# Fitting a minibinder to L-dopachrome isomerase

The surface covered here belongs to an L-dopachrome isomerase from Cyanophyceae. It consists of an exposed strand edge, neighboring strands bearing lysines and hydrophobic side chains, and loops around the N-terminus. A 63-residue minibinder meets it with a strand and two helices.

Target: MPLIKVKTSVSTPEKSQIESLLKVLSAKLAQHTGKPESYVMKAFEAEVPMTFAGTTEPVCYLEIKSVGTMKPEQTKAMSQDFCQEINQFLNVPKNRIYIDSLHL

Starting binder: MVRYILFENDDYKFYVEIDDEKFEKLVEKFLKYVKKEGIEFDEEELEFLEEIFRENGVKVKKK

Here is the predicted structure of the unmutated complex.
């Protein structure tokens, strides 16, 4: 079962926006990995105290955990999709979105 | 406390509310076991995940 964990410094979005973001991220993971979307574990935390480059401007940390391996090109393509969705949903600049993938 | 959605389809949502550090520890145990046993996405995998949480005092909530 894959895990998607979103941590961000932005103010807490409306519940429906959080649900929509997590659903889109789960769908993107399923599309890139071939794993069933229903089995994607997920969580969202807003208003996490975070700094980057000495500022408190918006930042987002995305953690992905999964069993198995992906080719580097697949990981890159999936990460680009996550970055786009986070930017669109949370208004975090793409250069302040950090994605950490751990494959077991 | 963080809410983790463990499983979701059109009919069901399984979730836990758990400390982030405790979740990380339990999920690492689970993923290592799944990898070792070659368990795939099915009811047995969900039952095992629920058992791990239960054995550690965490109730899986179902809607």
């Amino acid at each position: 079962m894959p895990l998607i964990k979103v941590k961000t410094s932005v103010s807490t979005p409306e519940k429906s926006q959080i649900e929509s973001l997590l659903k889109v991220l789960s769908a993107k993971l399923a599309q890139h990995t071939g794993k069933p979307e229903s089995y994607v574990m997920k969580a969202f935390e807003a208003e996490v105290p975070m700094t980057f480059a000495g500022t408190t401007e918006p930042v987002c940390y995305l953690e992905i955990k999964s069993v198995g391996t992906m080719k580097p090109e697949q990981t890159k393509a999936m990460s680009q999709d996550f970055c786009q969705e986070i930017n669109q949903f949370l208004n975090v600049p793409k250069n302040r979105i950090y994605i950490d993938s751990l494959h077991l | 406390m963080v809410r983790y959605i463990l499983f979701e389809n059109d009919d069901y949502k399984f979730y836990v509310e758990i400390d982030d550090e405790k979740f990380e520890k339990l999920v690492e145990k689970f993923l290592k076991y799944v990898k070792k046993e070659g368990i795939e996405f099915d009811e047995e995998e969900l039952e095992f995940l629920e058992e791990i949480f239960r054995e550690n005092g965490v109730k899986v909530k179902k809607k």

All structures and effects below are computed, by predicting each complex and evaluating its interface, rather than measured. Each mutant is made from and compared with the incumbent, the best design so far.

## R3D/Y4W

R3D/Y4W is predicted to destabilize the complex greatly. In the binder's first strand, Arg3 only grazes target Lys42 and Ala43, while Tyr4 lies against target Leu3, Lys5 and Ala43 and hydrogen-bonds to Lys5. The mutant cannot be placed reliably, and either the charge reversal or the larger ring could be responsible.

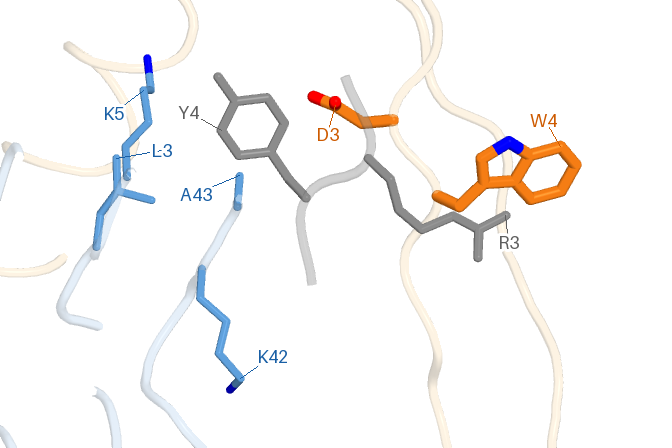
R3D/Y4W overlaid on the earlier pose near target Leu3, Lys5, Lys42 and Ala43, with old side chains gray, new ones orange and target residues blue. Throughout, dashed lines are the polar contacts of just the one model drawn; the discussion ignores those that don't recur across predictions.

## F7L/F41L

F7L/F41L is computed to be highly unfavorable. Phe7, on the binder's first strand, rests on target Ser38 and Tyr39; Phe41, in a binder loop, meets target Met1, Lys35, Pro36 and Tyr39. No dependable pose emerges. Leucine may cover too little of this surface at one or both positions.

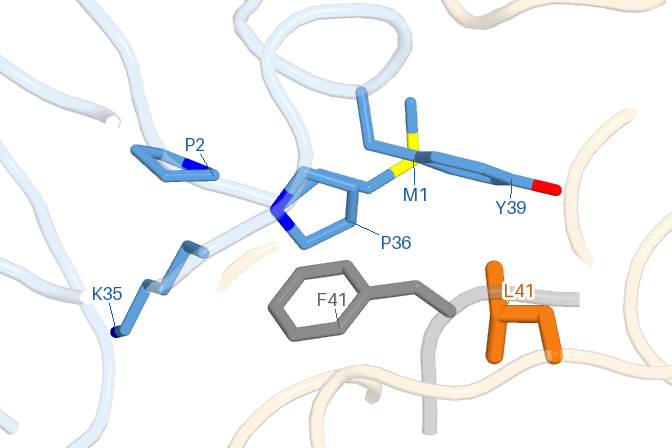
F41L overlaid on the earlier pose, with target Met1, Pro36 and Tyr39.

## Y4I

On its own, Y4I is predicted to destabilize the complex severely. The binding arrangement becomes uncertain. Isoleucine is hydrophobic and suits a strand, but lacks the ring and hydroxyl, suggesting that tyrosine's particular shape and polarity matter beside target Leu3 and Lys5.

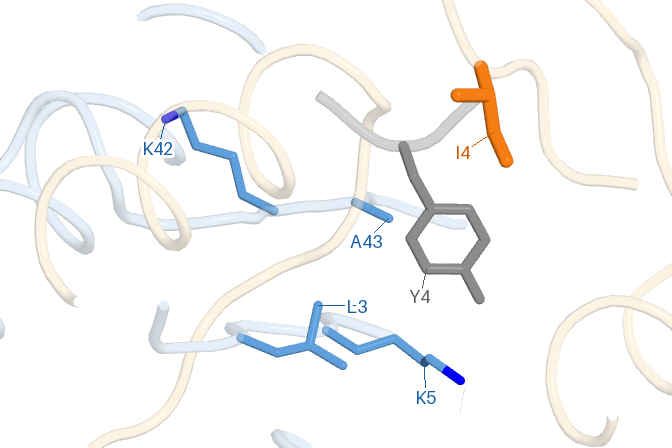
Y4I overlaid on the earlier pose, with target Leu3, Lys5 and Ala43.

## K35H

The K35H swap is computed to be strongly unfavorable. From the binder's first helix, Lys35 lies along target Val67 and Leu104 and hydrogen-bonds to the Leu104 backbone. Histidine yields no trustworthy pose, perhaps because its rigid ring cannot imitate a flexible chain with a polar tip.

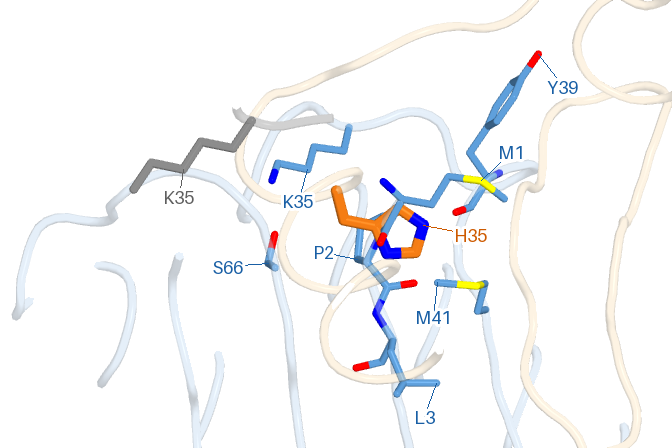
K35H overlaid on the earlier pose, with target residues including Met1, Leu3 and Ser66.

## K35Q

K35Q is computed to be unfavorable, though less so than histidine. Glutamine keeps the contacts with target Val67 and Leu104, including the hydrogen bond, so these do not explain the loss. Lysine's charge or extra length may contribute.

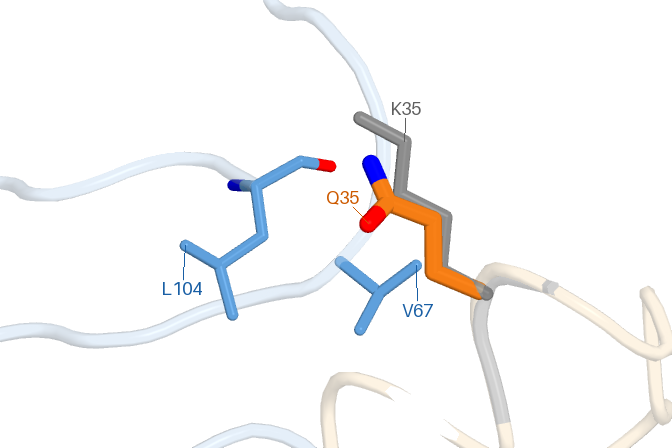
K35Q with target Val67 and Leu104.

## I5W

With I5W, the prediction is a large destabilization of the complex. Old and new residues both touch target Lys42 and pair with its backbone. Elsewhere, binder Phe41 leaves target Lys35 and Pro36, and binder Glu45 loses its hydrogen bond to target Met1, although other contacts form. The bulky ring may shift the binder's seating.

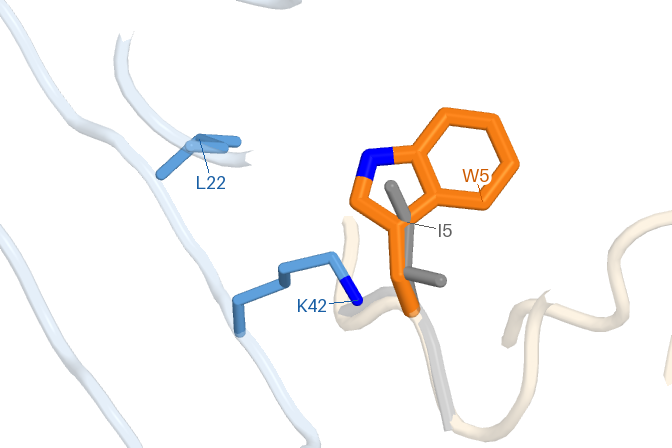
I5W with target Leu22 and Lys42.

## D20E/E24D/E45Q

D20E/E24D/E45Q is predicted to stabilize the complex. In the binder's first helix, Glu20 preserves the salt bridges to target Lys5 and Lys7. Asp24 keeps its bridge to target Lys5 and gives up Lys65, but escapes the like charge of target Glu63. In the second helix, Gln45 only brushes target Met1, while binder Tyr4 loses contact with target Leu3 and Lys5. Reduced repulsion may outweigh these losses, though the swaps are not separated here. All three carry forward.

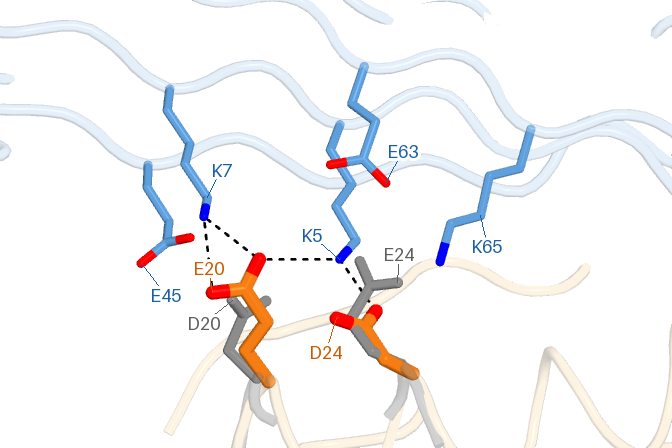
D20E and E24D with target Lys5, Lys7, Glu45, Glu63 and Lys65.

## F7S/K35R

F7S/K35R is computed to be very unfavorable. The model finds no reliable placement. Serine removes the binder's ring from target Ser38 and Tyr39, and arginine brings a broader charged group to target Val67 and Leu104. Either could be costly.

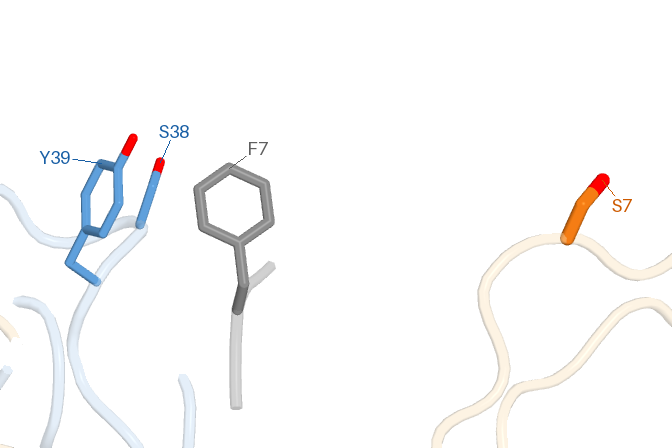
F7S overlaid on the earlier pose, with target Ser38 and Tyr39.

## Y4W/D24S/K35Q

Together, Y4W/D24S/K35Q are predicted to destabilize the complex sharply. The pose is uncertain. The swaps enlarge the ring beside target Ala43, remove the acid paired with target Lys5, and repeat a glutamine already unfavorable alone. Their shares cannot be assigned.

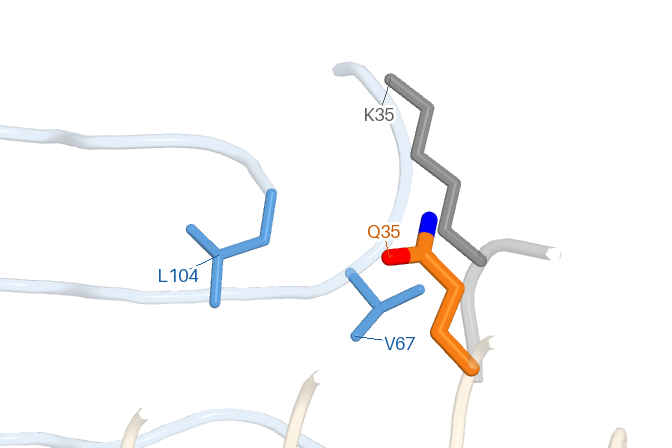
K35Q with target Val67 and Leu104.

## K32Y

K32Y is computed to be favorable. Lys32, in the binder's first helix, has no lasting target contact, and tyrosine merely skims target Leu104. Around it, binder Val34 gains target Val67, and binder Asp42 settles against target Pro36 and Tyr39. Binder Phe41 leaves target Lys35 and Pro36, and binder Lys13 loses its salt bridge to target Glu19. The benefit may therefore come indirectly from repositioned helices. Tyr32 joins the incumbent.

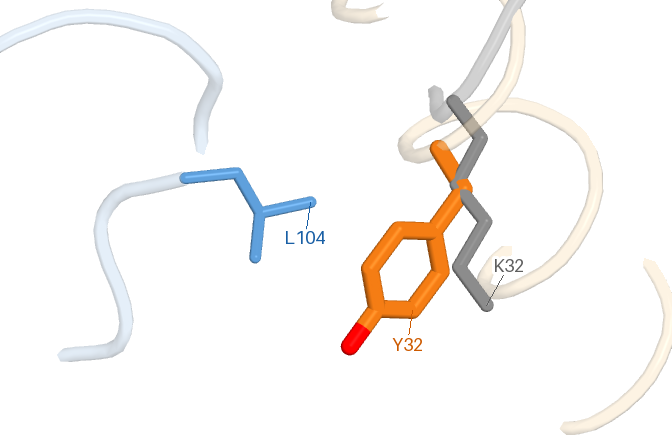
K32Y with target Leu104.

## V2L/L31M/K62E

For V2L/L31M/K62E, the computed effect is strongly unfavorable. In the incumbent, Val2 on the first strand touches target Glu45, Leu31 in the first helix meets target Lys65 and Val67, and Lys62 on the third strand has no regular partner. Without a credible mutant pose, the cause remains open.

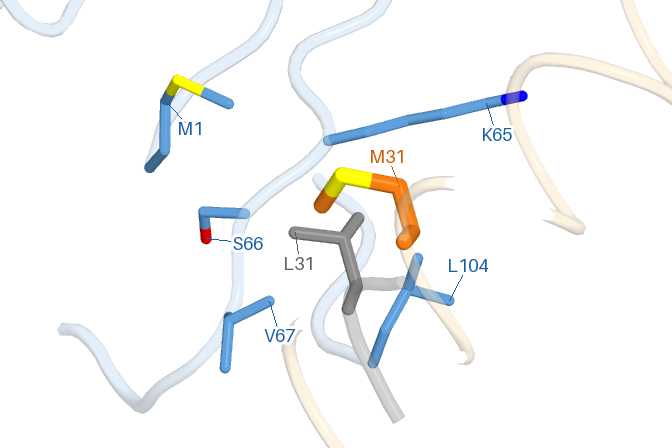
L31M with target residues including Lys65, Val67 and Leu104.

## M1P/L31M

M1P/L31M is predicted to destabilize the complex substantially. Again the binder cannot be positioned with confidence. Its Met1 makes no persistent target contact, though proline could constrain the start of the first strand. Two losses sharing L31M do not establish that swap as the cause.

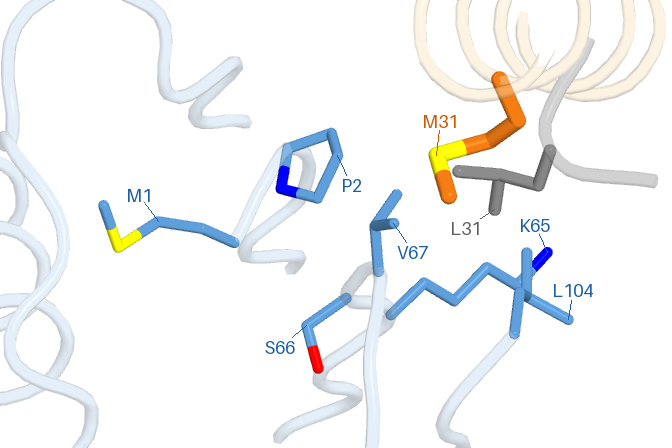
L31M with target residues including Met1, Lys65, Val67 and Leu104.

## L6F/K13E

L6F/K13E is computed to be unfavorable. Phenylalanine retains leucine's contact with target Met41. On the binder's second strand, Lys13 lightly touches target Glu19, whereas Glu13 makes no stable contact. Binder Asp24 also approaches target Glu63, and binder Lys63 bridges to target Glu19 but nears target Lys15. Poorer charge matching or the bulkier ring could account for the result.

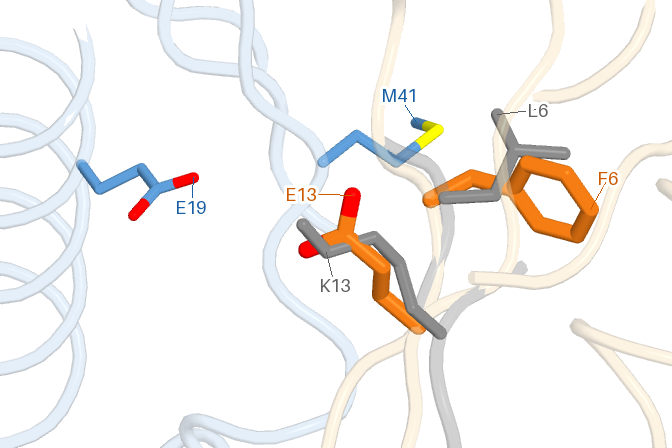
L6F/K13E with target Glu19 and Met41.

## E20R/K35Y/Q45V

A large destabilization of the complex is predicted for E20R/K35Y/Q45V. Arg20 gains a salt bridge to target Glu45, but forfeits those to target Lys5 and Lys7 and puts a positive charge near Lys7. Tyr35 and Val45 keep their nonpolar contacts but lose hydrogen bonds to the backbones of target Leu104 and Met1, respectively. Binder Leu31 and Val34 also leave target Val67. The lost polar pairings plausibly contribute together.

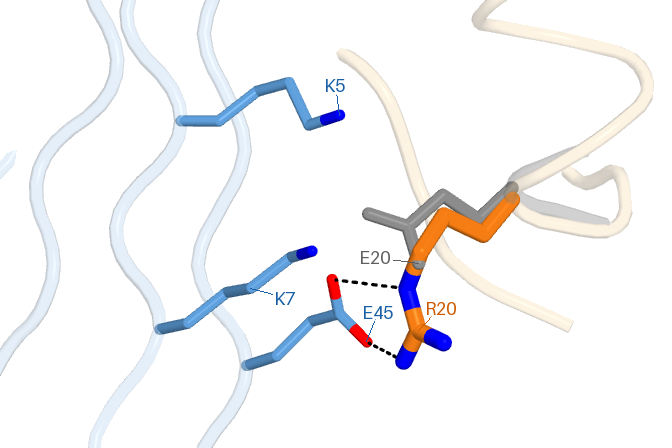
E20R with target Lys5, Lys7 and Glu45.

## F14W/L31M

F14W/L31M is predicted to stabilize the complex. Position 14, on the binder's second strand, makes no sustained target contact with either ring. Met31 keeps target Lys65 and Val67 and extends to Leu104. Binder Asp42 gains contact with target Met1, including a backbone hydrogen bond, and binder Glu43 reaches target Tyr39.

Flexible methionine may fill this patch better, while tryptophan may adjust the binder's fold. Since L31M also appears in two losing mutants, its effect may depend on its companions. Both swaps carry forward.

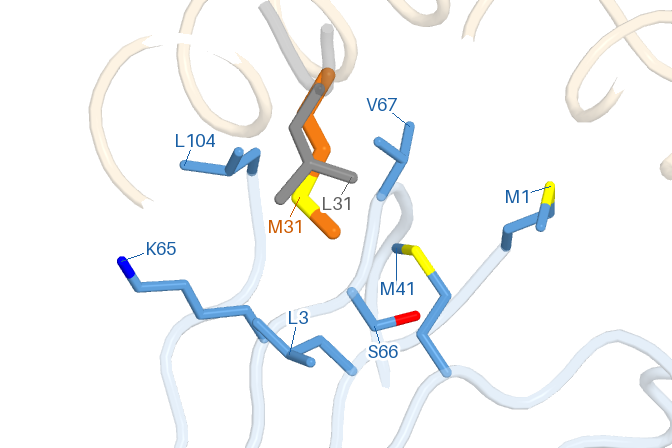
L31M with target residues including Lys65, Val67 and Leu104.

## E8L/N9M/D42F

E8L/N9M/D42F is computed to be heavily unfavorable. On the binder's first strand, Glu8 hydrogen-bonds to target Ser38 and forms a salt bridge with target Lys42, while Asn9 just reaches Ser38. In the second helix, Asp42 hydrogen-bonds to target Met1. Hydrophobic replacements cannot supply the side-chain polar interactions, which may explain why no convincing pose remains.

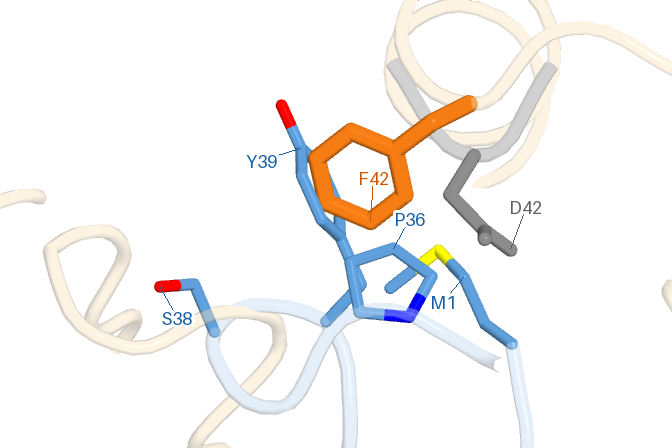
D42F overlaid on the earlier pose, with target Met1, Pro36, Ser38 and Tyr39.

## D42E

D42E is computed to be essentially neutral. The longer acid keeps target Pro36 and Tyr39 but loses Met1 and its hydrogen bond, while binder Met31 gains target Pro2. That bond thus seems dispensable or compensated. The incumbent retains Asp42.

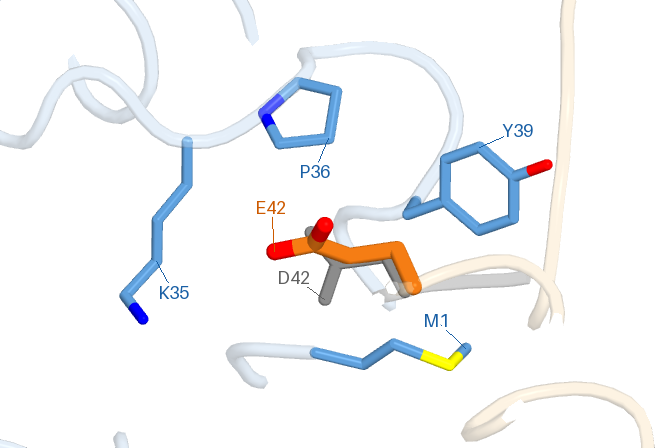
D42E with target Met1, Lys35, Pro36 and Tyr39.

## D24E

The reversion D24E is predicted to destabilize the complex. Both acids bridge to target Lys5, but glutamate also approaches target Glu63. Binder Asp42 loses target Met1 and Pro36, although binder Phe41 and Met31 gain contacts. This isolated swap supports the inference that the shorter acid reaches the lysine with less repulsion. Asp24 stays.

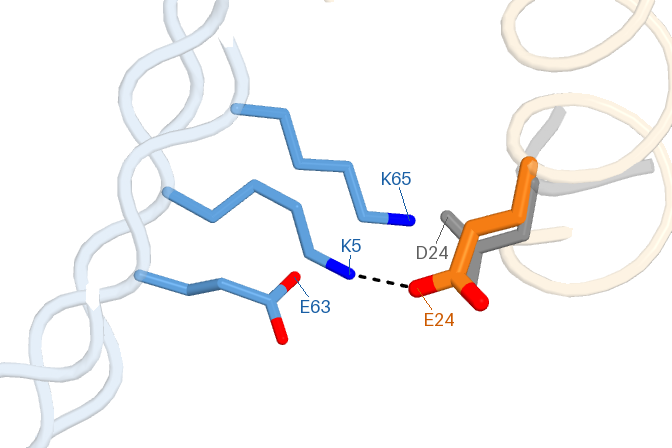
D24E with target Lys5, Glu63 and Lys65.

## What the target wants from a binder

The best design carries F14W/D20E/E24D/L31M/K32Y/E45Q. It is computed to be far more favorable than the start, with a confidently modelled interface.

Final binder: MVRYILFENDDYKWYVEIDEEKFDKLVEKFMYYVKKEGIEFDEEQLEFLEEIFRENGVKVKKK

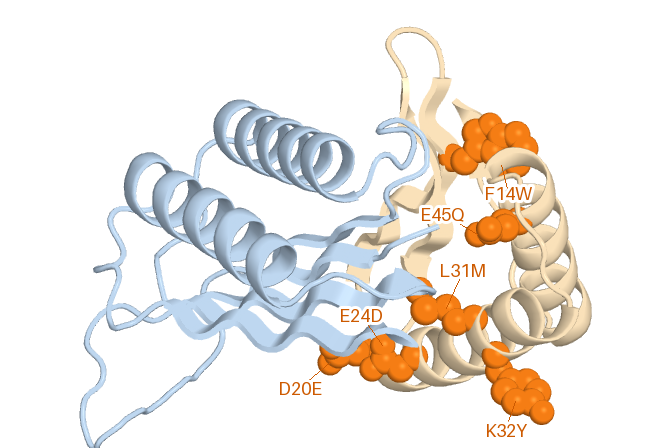
The final complex, with the target pale blue, the binder pale orange and side chains changed from the start as orange spheres.

The predictions favor a binder strand whose positions 5 and 8 pair with the backbones of target Lys42 and Ser38. Its preferred side chains are tyrosine at 4 and isoleucine at 5. Evidence from combined swaps also supports keeping Leu6 against target Met41, Phe7 against target Tyr39, and Glu8 beside target Lys42.

On the first helix, they favor acids at 20 and 24 facing target Lys5 and Lys7, with the shorter aspartate at 24. Binder Met31, Val34 and Lys35 cover the patch around target Val67 and Leu104, and tyrosine is preferred at neighboring position 32. Binder Phe23 and Phe30, never varied, cover target Leu3 and Met1. On the second helix, binder Asp42, Gln45 and Leu46 meet target Met1 and its surroundings, and either acid serves at 42.

The clearest things to avoid are isoleucine at 4, tryptophan at 5, histidine or glutamine at 35, and an acid at 24 long enough to approach target Glu63. Reversing the charge at 20 and making 8 or 42 hydrophobic also look risky, although those swaps are tested only in combination.